# Designing a minibinder for a lamin tail domain-containing protein

Our target is a lamin tail domain-containing protein from Oscillatoriales.

Target sequence: MLVILGVYSWLSTSPASAQVAIAEINYKGKVKGSESDEYIEIVNNGSTPADLSGWRIEAGNVDQVFYFPARTILNPGDRIRVYTNEIHPEWGGFSFASNQPIWNNKGDEGLLYDAAGNLVASQRYSS

Starting binder: MSEEEKEEIRQKAKKILKKLKKELKKVKPFTEGSEEYKGIYKNVKNYKKMSEKKVDKGDIDEVFLVTFESAMDSFLLLLLDIAAAQ

This is the structural model for those sequences.
Amino acid sequence: MLVILGVYSWLSTSPASAQVAIAEINYKGKVKGSESDEYIEIVNNGSTPADLSGWRIEAGNVDQVFYFPARTILNPGDRIRVYTNEIHPEWGGFSFASNQPIWNNKGDEGLLYDAAGNLVASQRYSS
Amino acid sequence: MSEEEKEEIRQKAKKILKKLKKELKKVKPFTEGSEEYKGIYKNVKNYKKMSEKKVDKGDIDEVFLVTFESAMDSFLLLLLDIAAAQ
Repeated sequence: MLVILGVYSWLSTSPASAQVAIAEINYKGKVKGSESDEYIEIVNNGSTPADLSGWRIEAGNVDQVFYFPARTILNPGDRIRVYTNEIHPEWGGFSFASNQPIWNNKGDEGLLYDAAGNLVASQRYSS
Repeated sequence: MSEEEKEEIRQKAKKILKKLKKELKKVKPFTEGSEEYKGIYKNVKNYKKMSEKKVDKGDIDEVFLVTFESAMDSFLLLLLDIAAAQ
């Protein structure tokens, strides 16, 4: 009887949209002091390209927001990262450009909102 | 990279930063009415500051320059798109 897992799967499925999710929050960078190499990694688990233009990422601190620029397309299966203060073109080249840590080492929450302001994904951690 | 190549890259970066300063000045007044616009403006200012530090340290190359210019153009385009939708 497949019933219960199938029913919950149907209830959780959004129609026709890319399934953009937070793959990882790397909250403890290796660069001493600045933690410039912290990042949040975003993945498209869906079957259609996602236009992330104007989407935003919030840390649990409302003053620390990153907006994706225009023409940010995330194809199915692809991953991008937003680093605290580094530019990595192989991961999209996105950065908060913050000389202070974004991700609290004791715990935080990453929130991903679409361009219309709808919450698309969230991930909480504690250490 | 030769000293001549380093100087050429540095001068290109300075031109991009000068242009960005002018564009940010033009868009700054529009930040008063929208938290979204203000947030994007802040992102662009942060990129500018990060790039200025890298230029001052000589910690730039052609890959950085191309990536920075592309990002700035895309952010400025986003600001224009949002303004047009208002």

Every structure and outcome here is computed, and nothing is measured.

## Round 1: E36Q+I40L

We begin with E36Q+I40L, which is predicted to bind far more weakly than the starting design, our running best. Both original residues sit on the binder's helix 2 and rest against target Y67. The mutant cannot be placed reliably on the target. Perhaps the fit around that ring is delicate, but we cannot separate the two mutations.

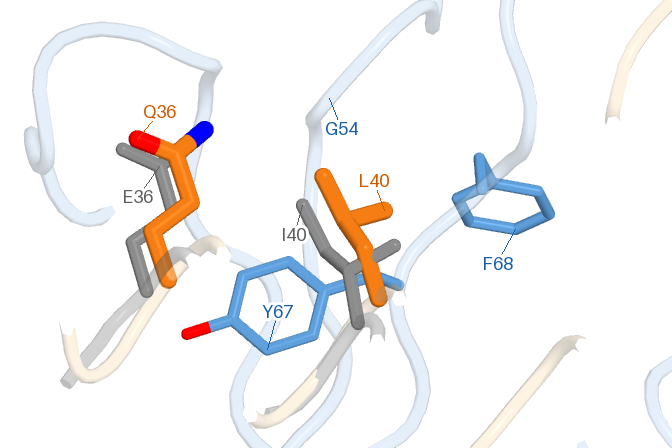
E36Q+I40L, with old side chains in gray, new ones in orange, and target G54, Y67 and F68 in blue. Only one of the repeated predictions is pictured each time, with dashes for its possible hydrogen bonds; the discussion ignores those that don't recur across predictions.

## Round 2: E35Y+Y47V

With E35Y+Y47V, predicted binding is much weaker. On helix 2, E35 only grazes target Y67, whereas Y47 lies against target I87 and S95 and hydrogen-bonds to the backbone of G93 and S95. No convincing complex emerges. Valine lacks tyrosine's reach and hydroxyl, making Y47V the natural suspect, although E35Y may contribute.

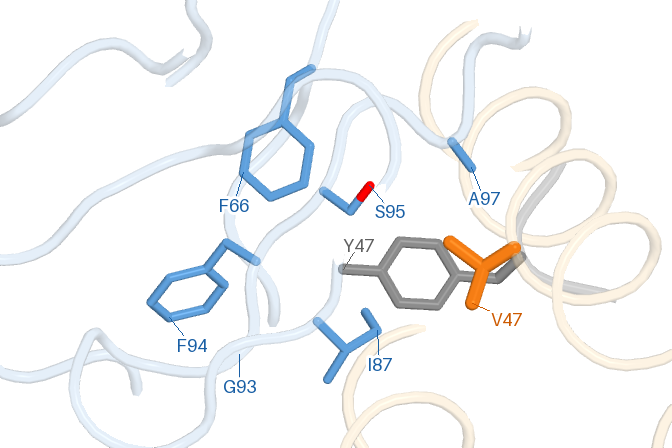
Y47V beside target I87, G93 and S95.

## Round 3: K53E+F75M

Next, K53E+F75M is predicted to bind far more weakly. K53, on helix 2, brushes target N99, while F75, on helix 3, nestles against target F66 and P69. We have reversed a charge and removed an aromatic ring together, and with the mutant's position uncertain, either could be responsible.

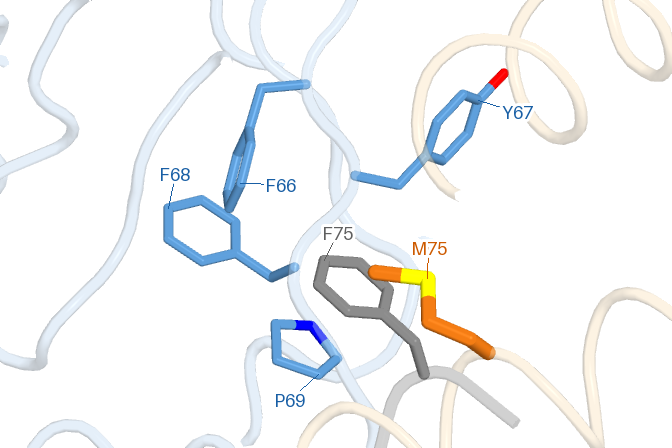
F75M with target F66 and P69.

## Round 4: N43S

What about N43S alone? Modelled binding weakens sharply. From helix 2, N43 hydrogen-bonds to the backbone of target V65 and Y67 and touches F66. An amide suits an exposed strand because it can both donate and accept hydrogen bonds. Serine is probably too short to do the same, though we have no trustworthy structure to check.

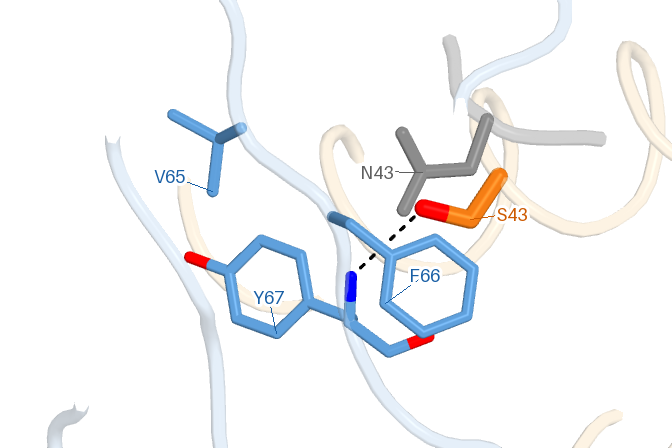
N43S against target V65, F66 and Y67.

## Round 5: K42Y

K42Y is predicted to bind much more weakly. This helix 2 lysine hardly touches target D63, and the tyrosine version finds no clear placement. Losing an attraction between opposite charges could matter, but so faint a contact does not explain so large a drop.

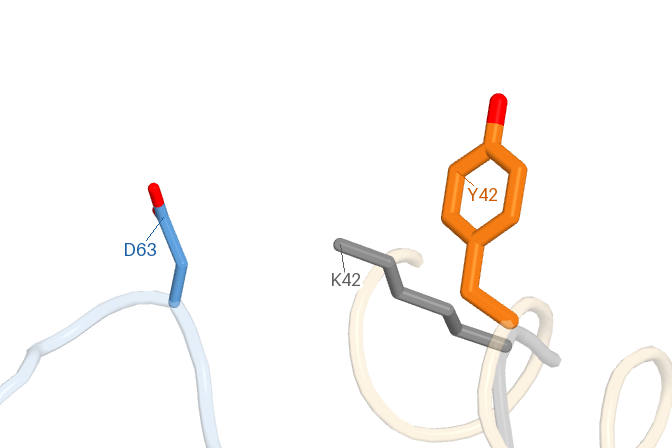
K42Y near target D63, overlaid on the earlier design's pose.

## Round 6: S74W

For S74W, the prediction is far weaker binding. S74, on helix 3, tucks against target P69, and its backbone hydrogen-bonds to the backbone of target A70. Main chains that close probably leave little room for tryptophan, whose own contacts remain unresolved. The starting design is still our running best.

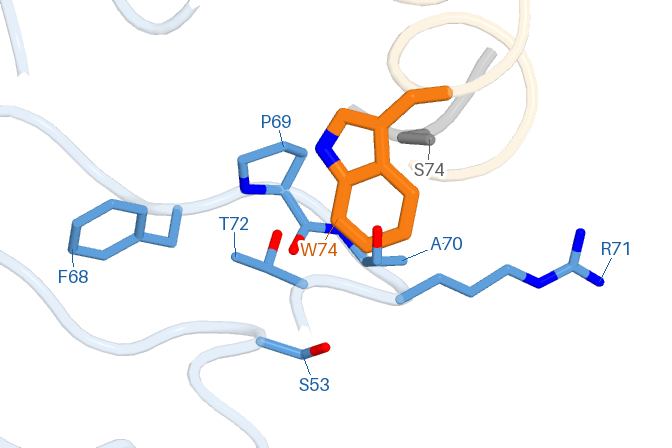
S74W near target P69, A70 and R71, superimposed on the earlier pose.

## Round 7: K53R

K53R is predicted to bind more tightly. On helix 2, the lysine's glancing contact with target N99 gives way to an equally light one between arginine and target N85. Arginine keeps the positive charge and offers a broader polar tip, which may suit these loop asparagines, but the contacts alone hardly account for the gain. We carry K53R forward in the running best.

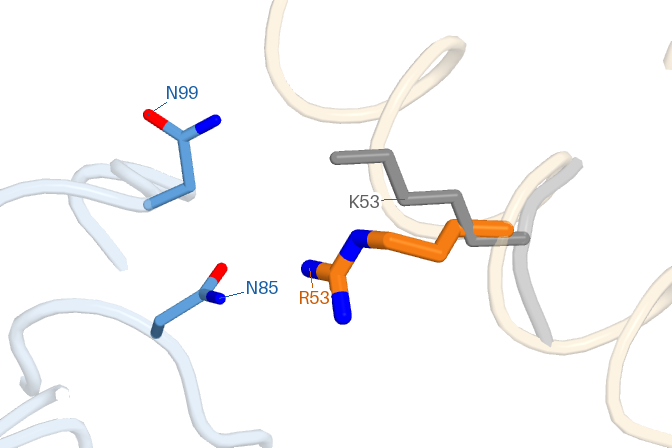
K53R with target N85 and N99.

## Round 8: I40E

Add I40E, and the design is expected to bind far more weakly than our new running best. I40 gives helix 2 a hydrophobic surface against target Y67. The mutant has no dependable placement, but a charged carboxylate is plausibly a poor partner for that ring.

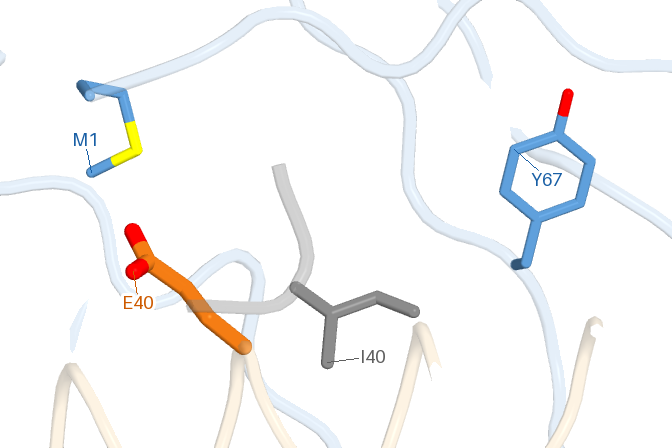
I40E beside target M1 and Y67.

## Round 9: N43Y+S74Y

N43Y+S74Y is predicted to bind much more weakly. Recall that binder N43 hydrogen-bonds to the target strand at V65 and Y67, and binder S74 to the loop at A70. Large rings could crowd either site, although without a credible complex we cannot apportion the damage.

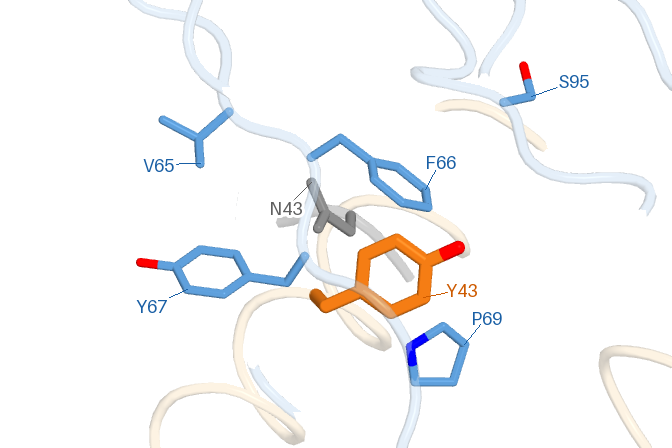
N43Y with target V65, F66 and Y67.

## Round 10: N46F

With N46F, computed binding falls steeply. N46, on helix 2, sits against target A97. You might expect phenylalanine to like an alanine neighbour, yet the mutant settles into no definite arrangement. The ring may simply be too large for the space beside this loop.

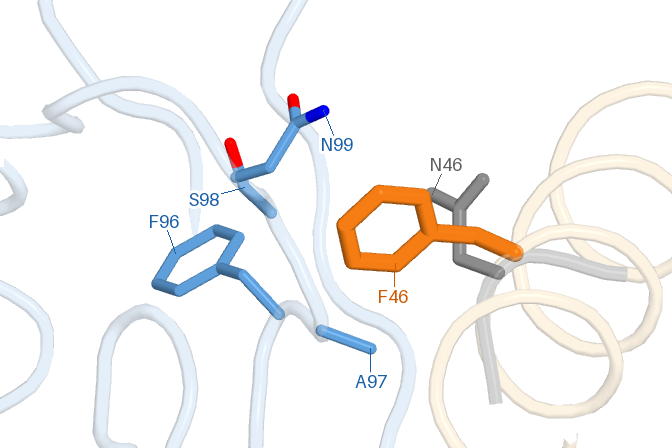
N46F near target F96 and A97, laid onto the earlier pose.

## Round 11: M50Y

M50Y is predicted to bind far more weakly. Here we do have a structure to read: on helix 2, tyrosine meets target N85, I87 and A97, just as methionine does. But look at the neighbours. Binder N46 loses target A97, and binder F64 loses target I87. A reasonable inference is that flexible methionine moulds itself to the site, while the rigid ring props the surfaces apart.

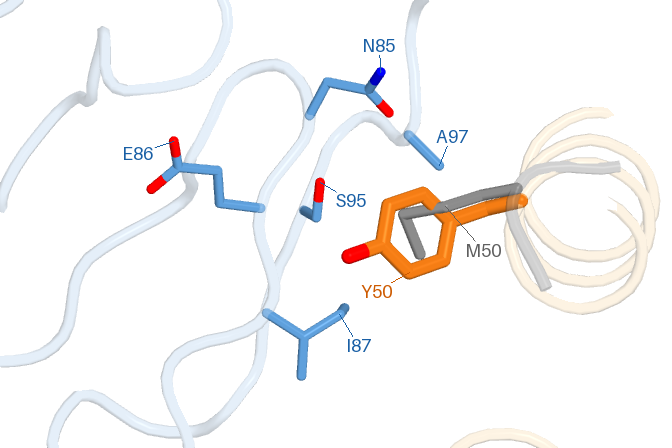
M50Y among target N85, I87 and A97.

## Round 12: R53Y

R53Y is predicted to bind more weakly. Arginine on helix 2 just reaches target N85, while tyrosine makes no lasting contact with the target. That suggests a preference for a long, flexible, positive side chain here, and the running best keeps R53.

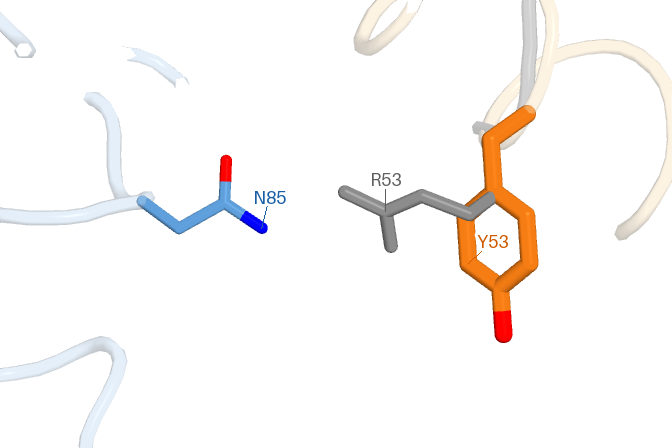
R53Y near target N85.

## Round 13: N43W+V63L

Now take N43W+V63L, for which modelled binding is much weaker. In the starting complex, V63 on helix 3 touches target P89, and N43 on helix 2 holds the target strand. The mutant's contacts are uncertain. Tryptophan is unlikely to reproduce the amide's hydrogen bonding, but we cannot rule out a cost from V63L.

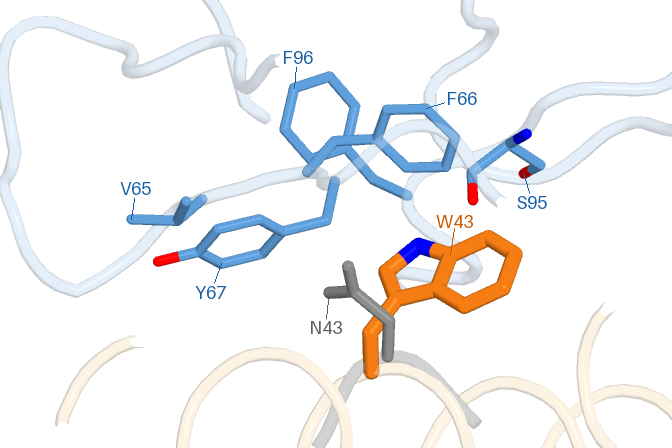
N43W near target V65, F66 and Y67, overlaid on the earlier pose.

## Round 14: L78Q

L78Q is expected to bind far more weakly. From helix 3, L78 covers target G54, P69 and A70, a largely nonpolar patch. Glutamine yields no reliable complex, possibly because its amide would have to shed water there without finding a good partner.

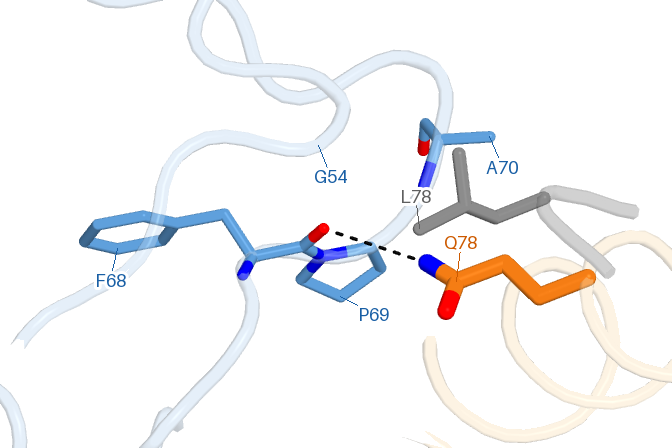
L78Q over target G54, P69 and A70.

## Round 15: S74L

With S74L, the design is predicted to bind much more weakly. The serine's close approach to target P69 and A70 gives way to an ill-defined complex. Leucine is smaller than the tryptophan and tyrosine we have seen here, so even moderate bulk appears to be too much.

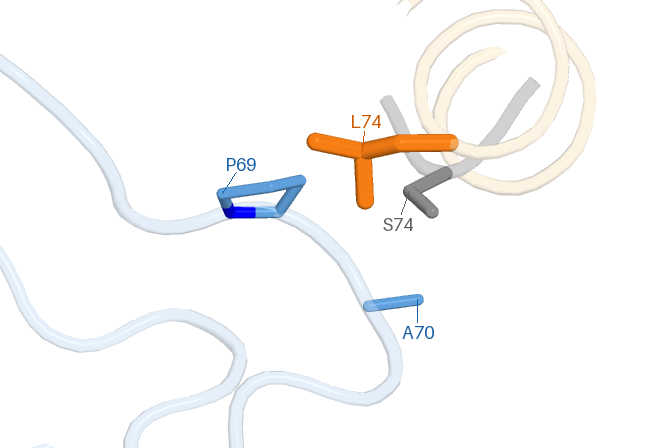
S74L beside target P69 and A70, superimposed on the earlier pose.

## Round 16: S51L+D81E

S51L+D81E is predicted to bind more tightly. Position 51, on helix 2, has no persistent target contact as either serine or leucine. On helix 3, D81 has none either, while the longer E81 just grazes target A70. Meanwhile, binder R53 now settles against target N99.

Leucine and glutamate both favor helices more than the residues they replace, so they may steady the binder, though we cannot credit either alone. Both join K53R in the running best.

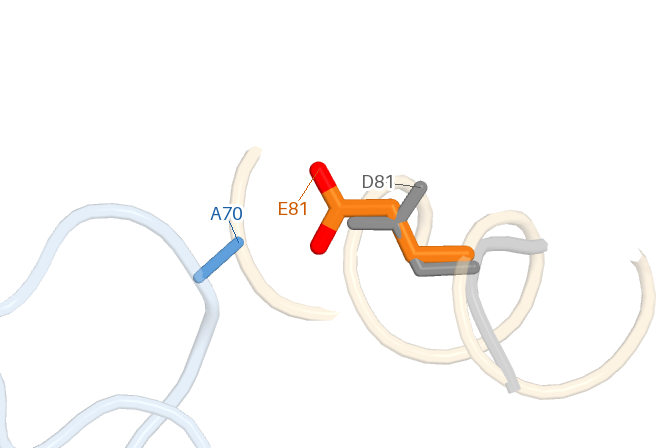
D81E near target A70.

## Round 17: N43Q+D56E

For N43Q+D56E, predicted binding is far weaker than that of the running best. On helix 2, D56 makes no regular target contact, whereas N43 bonds to target V65 and Y67. The mutant cannot be positioned with confidence. Glutamine's extra carbon may push the amide out of register with the strand, but D56E could also play a part.

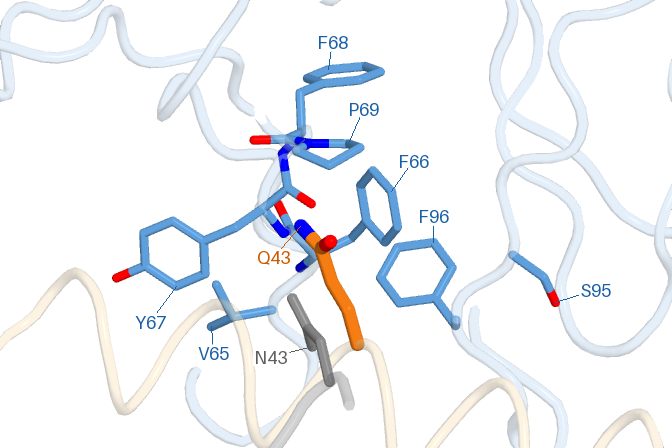
N43Q near target V65, F66 and Y67, laid onto the earlier pose.

## What this target wants

Our overall best is K53R+S51L+D81E. It is predicted to bind far more tightly than the starting design, and its interface is modelled with confidence.

Final binder: MSEEEKEEIRQKAKKILKKLKKELKKVKPFTEGSEEYKGIYKNVKNYKKMLERKVDKGDIDEVFLVTFESAMDSFLLLLLEIAAAQ

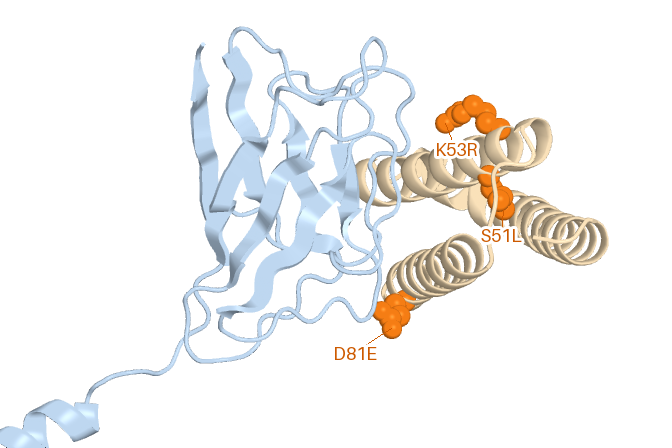
The whole final complex, with the target pale blue, the binder pale orange, and the K53R+S51L+D81E side chains as orange spheres.

So what should you take away? On the binder's helix 2, the predictions favor side chains that hydrogen-bond to the target's backbone: asparagine at 43 for V65 and Y67, and probably tyrosine at 47 for G93 and S95. Around them, they favor hydrophobic I40, which joins E36 against target Y67, compact N46 by target A97, and flexible M50 by target I87.

On helix 3, they favor a small residue at 74, where the backbones meet, and nonpolar L78 over target G54, P69 and A70. Binder F64, T67, F75 and L77 fill out this face, although no round isolates their contributions.

The predictions argue against added bulk at binder positions 46, 50 and 74, against charge at 40 or polarity at 78, and against replacing N43 or putting tyrosine at 42 or 53. They favor keeping the central contacts intact and refining their surroundings, with arginine at 53 and the helix-friendly pair L51 and E81.